# Side-chain changes in a nanobody against a YolD-like protein

The starting design was a nanobody (VHH) modelled against a YolD-like family protein from Bacillaceae.

Target sequence: MIRDRGLKKWKGFFMPEHISMLNKCYVDGKKLKKPVIDEQEFEEIGVIVMESLNYLVQIKLTVWQEGYFKYHSGVVSKVDQLMKYILLEIEGRNERIMIGNITGAERI

Starting design: QLQLVESGGGLVQAGGSLRLSCTASGSIYQMGWFRQGPGKEREFVAVINWDKGDTYYVDSVKGRFTISRDNAKNTLYLQMNSLKSEDTAVYYCAAIYKFGIYERYWGKGTRVTVSS

This is the structural model for those sequences.
């Protein structure tokens, strides 16, 4: 029997790093705290990401990277369940974004 | 390997009809039609979720275009009725497969020209 994880909703990508960020250490001082997102917030992100993939909707992603938030706007061209990343197409180029680092999404 | 083969484009008078078809290989998550008019960006026209068969259309084509599929032939259709000059575009078939990787693959496109 073949189980196609692509039939599952975005929910299968929810990882521990989306839940357990409350104890992020503040003694580093110069780094921003990685935000905690719960399962509901992650599902809302997933709806927007999949809408972009399905209908070419322009979206803005908030990405936690190297201690900072980065913002990327474009259209989702790929969602990779195995390697746990997406590609966001920005003006003809693809930006690889790890799903575990996505902390927000909004339609533009 | 993964090929999308469109057909059915052509020149038609306003008010006329065309039927586009597209044959895909592989296990399909979603197929749809997108179009690019002269000097415009590629835009969504219609999609069908392959297993459930639910459909979605851009507002400008609702009531005039019908997307459908034949699961046995892995074939997507777009029936275009009441064509208008603003429907003139290259129409692209697109597919997202069930490979654990959700990526849209594009056909080469078929030209539809609606003359006044």
């Amino acid at each position: 029997m073949i189980r196609d994880r692509g039939l599952k909703k975005w929910k299968g990508f929810f990882m521990p790093e989306h839940i357990s960020m409350l104890n992020k250490c503040y003694v580093d001082g110069k780094k921003l705290k990685k935000p905690v997102i719960d399962e509901q917030e992650f599902e809302e992100i997933g709806v927007i990401v999949m809408e972009s993939l399905n209908y070419l909707v322009q979206i803005k992603l908030t990405v936690w990277q190297e201690g900072y938030f980065k913002y990327h706007s474009g259209v989702v061209s790929k969602v990779d369940q195995l390697m746990k990343y997406i590609l966001l197409e920005i003006e003809g180029r693809n930006e690889r974004i790890m799903i575990g680092n996505i902390t927000g999404a909004e339609r533009i | 390997q993964l090929q999308l083969v469109e057909s059915g484009g052509g020149l038609v008078q306003a008010g006329g009809s065309l039927r586009l078809s597209c044959t895909a290989s592989g296990s399909i998550y979603q197929m749809g039609w997108f179009r690019q008019g002269p000097g415009k960006e590629r835009e969504f026209v219609a999609v069908i979720n392959w297993d459930k068969g639910d459909t979605y259309y851009v507002d400008s084509v609702k009531g005039r275009f019908t997307i459908s599929r034949d699961n046995a032939k892995n074939t997507l259709y777009l029936q275009m009725n009441s064509l208008k000059s603003e429907d003139t575009a290259v129409y692209y078939c697109a597919a997202i497969y069930k490979f654990g990787i959700y990526e849209r693959y594009w056909g080469k496109g078929t030209r539809v020209t609606v003359s006044s």

All structures and binding effects described here were computed, not measured in a laboratory. Numbering runs sequentially along each chain and follows no antibody scheme.

The binder's framework lay against target residues 53 to 56, with I96 on L53, Q30 on N54, F44 and V47 on Y55, and F34 and W106 on L56. Its third hypervariable loop (CDR3) ran beside a target strand, forming backbone hydrogen bonds from G100 to target Q81 and from Y102 to target V79. Every change below was made in the binder.

## Y102R/R104E

Besides bonding to target V79, Y102 rested on Q81, while R104 hydrogen-bonded to the target backbone at L53 and N54. Y102R/R104E lowered predicted affinity relative to the starting design. The variant could not be placed reliably on the target. Glutamate cannot donate hydrogen bonds as arginine does, although either change may have been responsible.

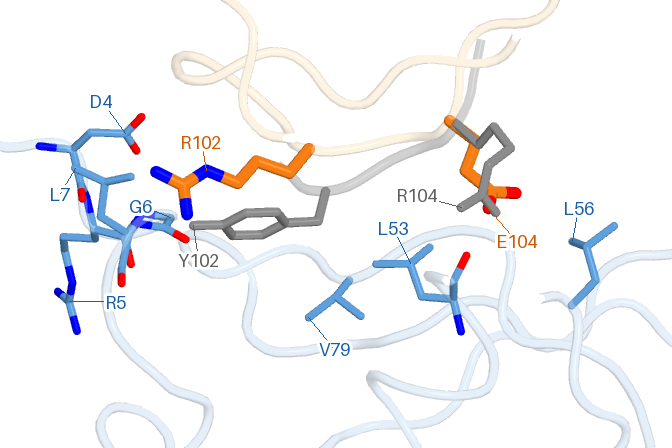
Y102R/R104E overlaid on the earlier pose near target L53, L56 and V79, with old side chains gray, new ones orange and target residues blue. Dashes in these pictures mark polar contacts in a single prediction; a bond that most other predictions lack is treated as absent in the text.

## Y29F/Y102R

This variant paired the same arginine with removal of the hydroxyl from Y29, which grazed target G6 and N54. Its computed binding was weaker than that of the running best, and its position was uncertain. Suspicion fell on the recurring Y102R, though it was never tested alone.

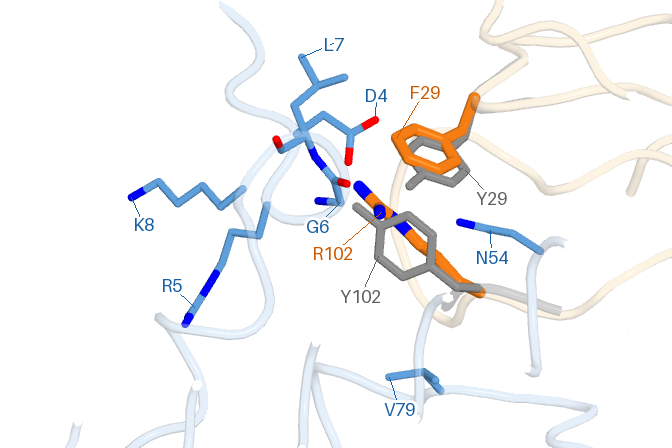
Y29F/Y102R overlaid on the earlier pose near target G6, N54 and V79.

## Y29W

Y29W enlarged the ring beside target G6 and N54. Of the two designs, the running best was the better predicted binder. No dependable complex emerged, but the indole may have been too bulky for this edge of the interface.

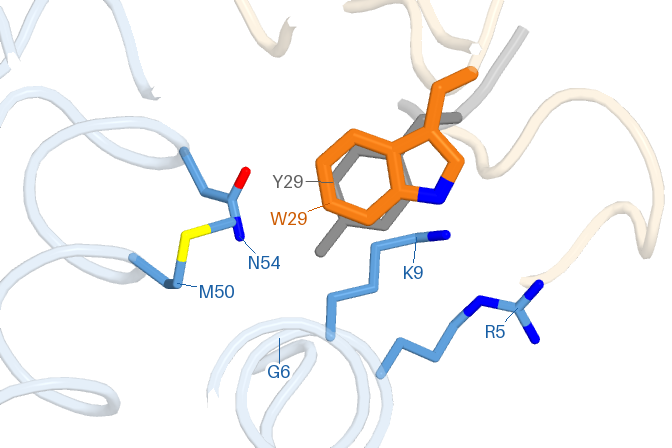
Y29W beside target G6, M50 and N54.

## I101W/Y102V

I101 lay against target K78 and D80, and Y102 paired with target V79. As a result of I101W/Y102V, modelled affinity decreased. The new contacts were unresolved; a large ring followed by a short, branched side chain perhaps fitted the strand poorly.

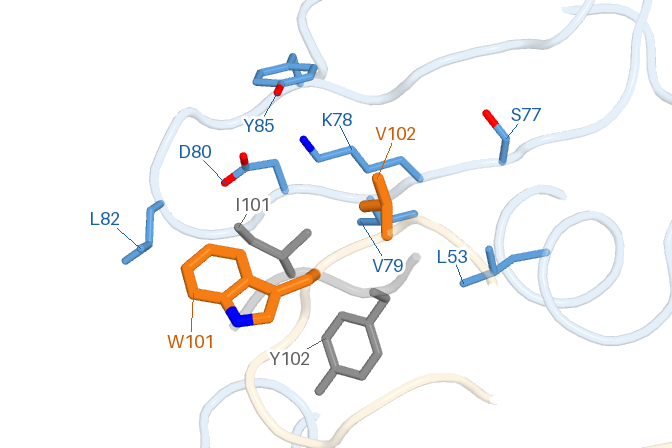
I101W/Y102V overlaid on the earlier pose along target K78, V79 and D80.

## Y56N

Y56N put a small amide in place of a ring that only brushed target Y55. It made little difference to predicted binding and was not kept. The asparagine settled against Y55, while binder R104 left target N54 for L56, V76 and S77, and Y102 lost its packing on target Q81. These gains and losses may have cancelled.

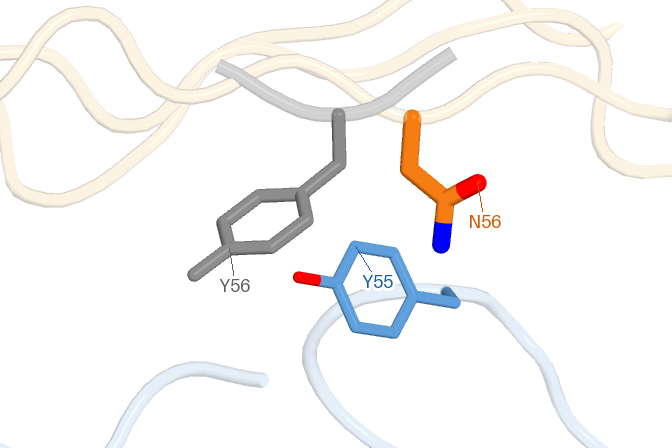
Y56N beside target Y55.

## I96Q

I96 made a hydrophobic contact with target L53. With I96Q, the binder was expected to bind less readily. Its placement became uncertain, plausibly because a polar amide is a poor partner for leucine.

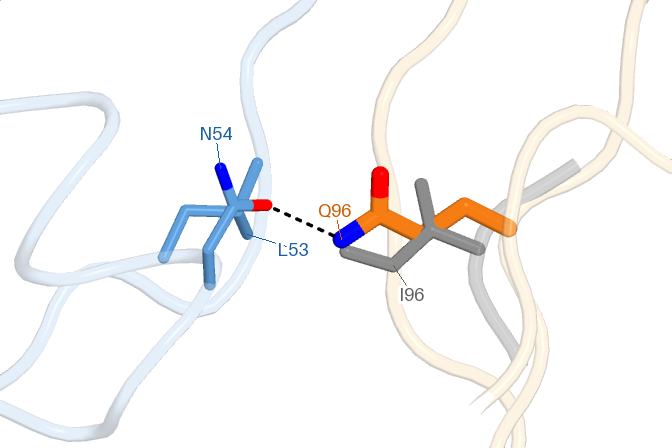
I96Q beside target L53 and N54.

## I96H/I101Y

Here rings replaced the isoleucines that touched target L53 (I96) and target K78 and D80 (I101). Predicted affinity was lowered relative to the running best, with no reliable binding geometry. This fitted a preference for aliphatic side chains at these positions, without separating their effects.

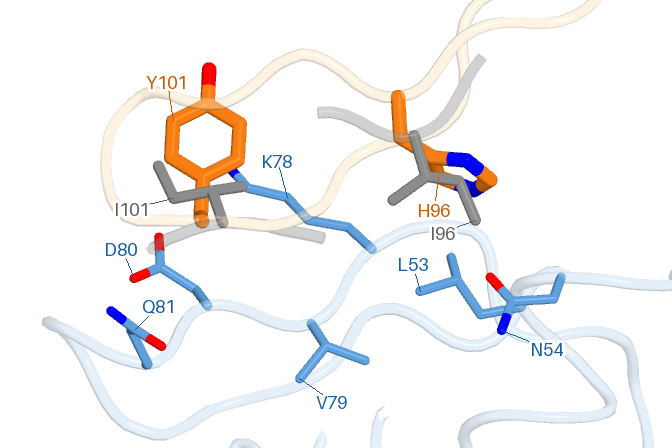
I96H/I101Y near target L53, K78 and D80.

## E103D/R104N

This variant shortened both E103, which lay on target K78, and R104, which reached the backbone of target L53 and N54. Its modelled binding was weaker than that of the running best. Contacts could not be assigned, but since aspartate preserved the negative charge, lost reach or the missing arginine charge seemed likely causes.

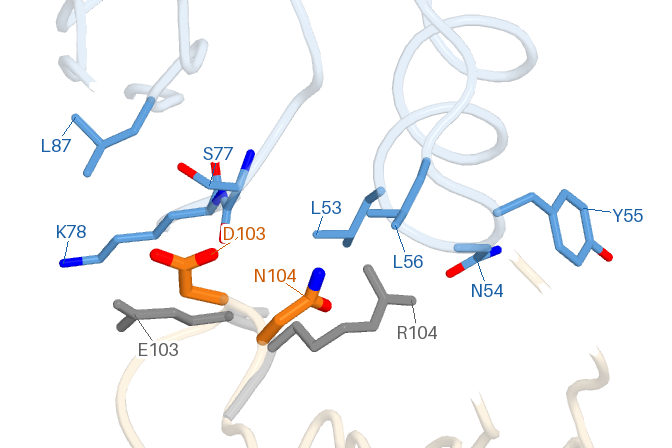
E103D/R104N overlaid on the earlier pose near target L53, N54 and K78.

## I101V/E103G

I101V/E103G trimmed the side chains that met target K78. Between this variant and the running best, the prediction favored the running best. The variant found no well-defined position, perhaps because it offered the lysine less surface, lost a complementary charge and loosened the loop.

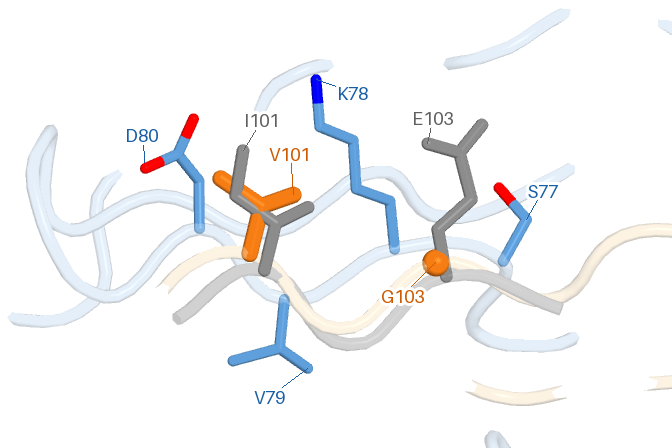
I101V/E103G beside target K78 and D80.

## N49E/G100P

N49 had no consistent target contact, and G100 met target Q81 through its backbone. With N49E/G100P, computed affinity increased, and the variant became the running best.

P100 kept the backbone bond and added packing against target L82, whereas E49 only skimmed target R5. Binder R104 shifted from target N54 to L56, V76 and S77, a move that had brought no net gain with Y56N. Proline, which also stiffens a loop, seemed the likelier contributor, but this pair could not establish that.

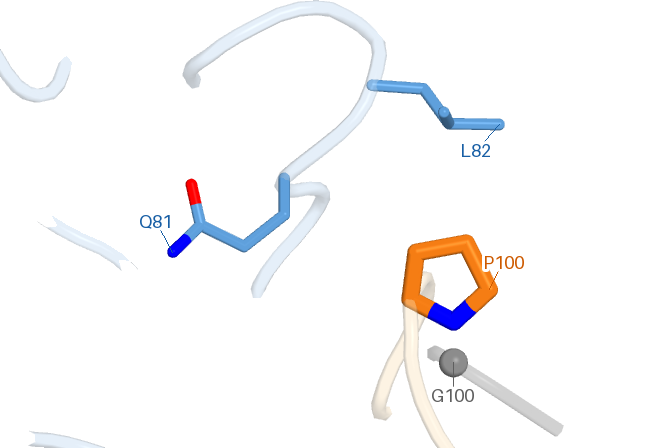
G100P beside target Q81 and L82.

## Y29S/I101W

In the new running best, Y29 lightly touched target M50 and N54, and I101 still lay on K78 and D80. Y29S/I101W hurt predicted binding severely and left no trustworthy complex. Both variants containing W101 had now lost ground, suggesting crowding at the strand, although each carried another change.

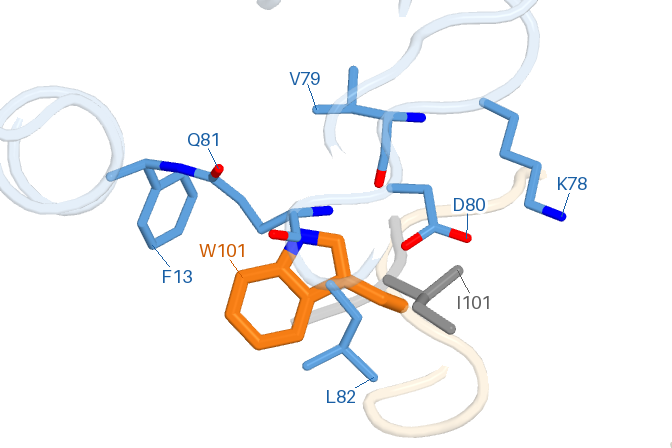
I101W overlaid on the earlier pose near target K78, D80 and L82.

## I96E/Y102S

Both I96 and Y102 contacted target L53 at this stage, and Y102 also met F13 and bonded to V79. Carrying I96E/Y102S, the binder was predicted to bind far less readily. It could not be positioned with confidence. A charge beside leucine and a small polar residue in place of a ring probably undermined the hydrophobic contact.

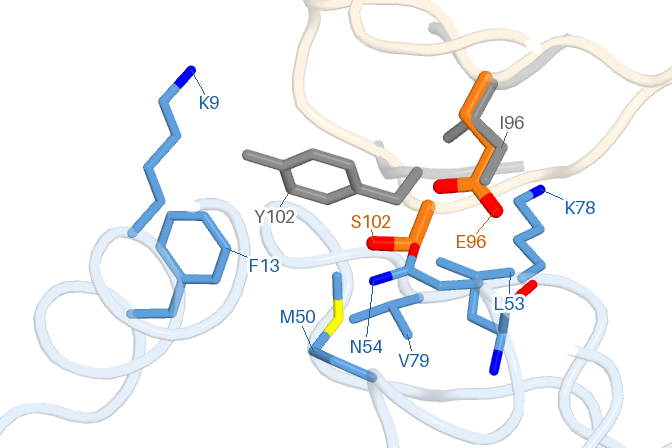
I96E/Y102S overlaid on the earlier pose near target F13, L53 and V79.

## F99G

F99G removed a ring that rested on target Q81. Predicted affinity was raised, and the change was carried forward. G99 made no lasting target contact, so the contacts did not explain the gain. Glycine may have eased the backbone turn before P100.

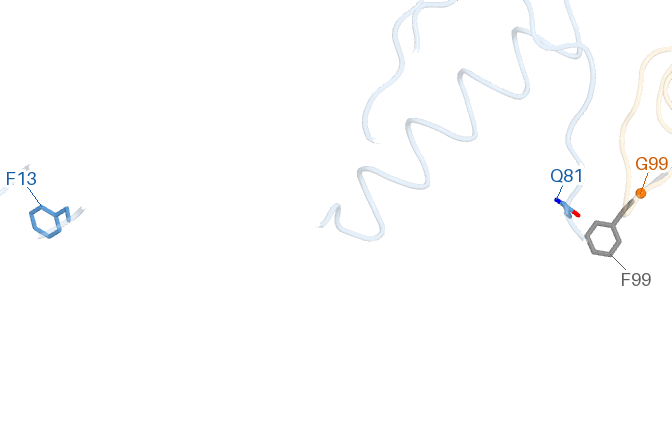
F99G near target F13 and Q81.

## K52S

K52S replaced a long, charged side chain that had no regular partner on the target. The variant's computed binding was stronger than that of the running best, which it replaced. Serine had no regular partner either, leaving the improvement unexplained by contacts.

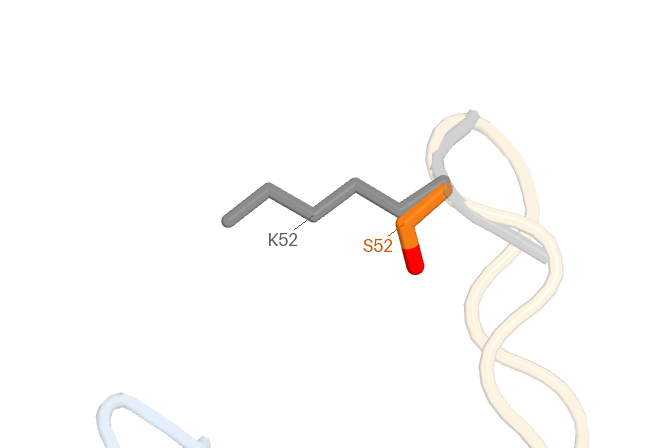
K52S with the old binder overlaid on the new pose and no target residue near enough to draw.

## P100G

P100G restored glycine where proline touched target L82 and bonded to Q81. Of the two designs, the running best was by far the better predicted binder, so proline stayed.

Glycine kept the Q81 bond but lost L82. Binder R104 gave up target L56 and V76, and both it and Q30 formed hydrogen bonds with target N54. This single change isolated the value of proline, which probably came from its packing and its restraint of the loop.

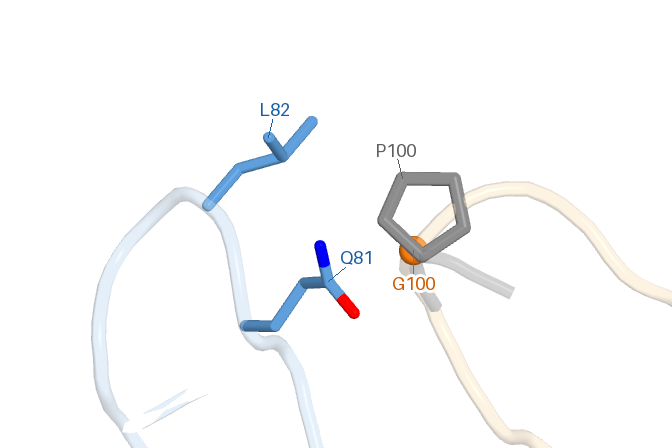
P100G beside target Q81 and L82.

## Y97T/Y102L

Y97 had no persistent target contact, while Y102 now lay against target K9 and Q81 and bonded to V79. As a result of Y97T/Y102L, predicted affinity increased, and both changes were kept.

L102 retained the K9 contact and the backbone bond, and packed against V79 in place of Q81. Binder Q30 gained a hydrogen bond to the backbone of target N54. Leucine may have suited the nonpolar valine, although an indirect contribution from T97 could not be excluded.

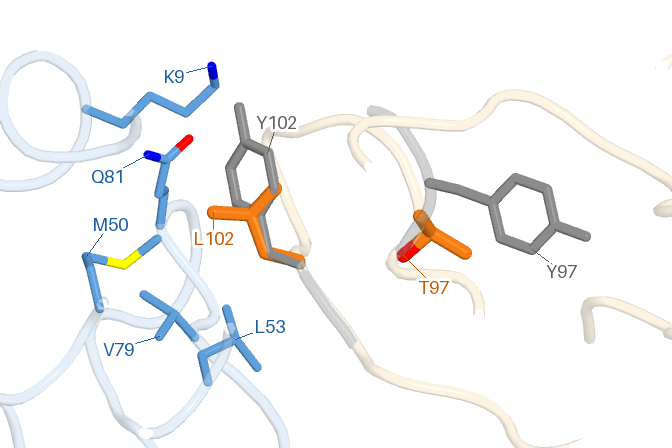
Y97T/Y102L near target K9, V79 and Q81.

## The resulting design and the target's preferences

The best design overall carried N49E/K52S/Y97T/F99G/G100P/Y102L. It was predicted to bind far better than the start, with a confidently modelled interface.

Final design: QLQLVESGGGLVQAGGSLRLSCTASGSIYQMGWFRQGPGKEREFVAVIEWDSGDTYYVDSVKGRFTISRDNAKNTLYLQMNSLKSEDTAVYYCAAITKGPILERYWGKGTRVTVSS

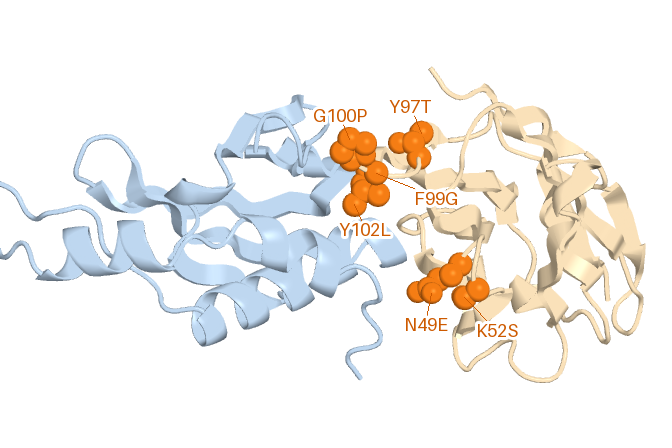
The whole final complex, with the target pale blue, the binder pale orange and side chains that differ from the start as orange spheres.

The predictions favored a binder that covered target L53, Y55 and L56 with hydrophobic side chains, supplied by I96, F34, F44, V47 and W106. Around them, binder Q30 met target N54, R42 met L56, and Y56 met R3 and R5.

Along the target strand, they favored backbone pairing supported by close packing: proline at binder position 100 against L82, isoleucine at 101 against K78, D80 and L82, and leucine at 102 against K9 and V79. Long, charged side chains completed the loop, with E103 on target K78 and R104 bonding to the target backbone at L53, V76 and S77. Small residues were preferred at binder positions 52 and 99.

The clearest things to avoid in the binder were glycine at 100, a polar residue at 96 and tryptophan at 29. Aromatic residues at 101, arginine, valine or serine at 102, and shorter side chains at 103 and 104 were also disfavored in the predictions, but that evidence came only from paired changes.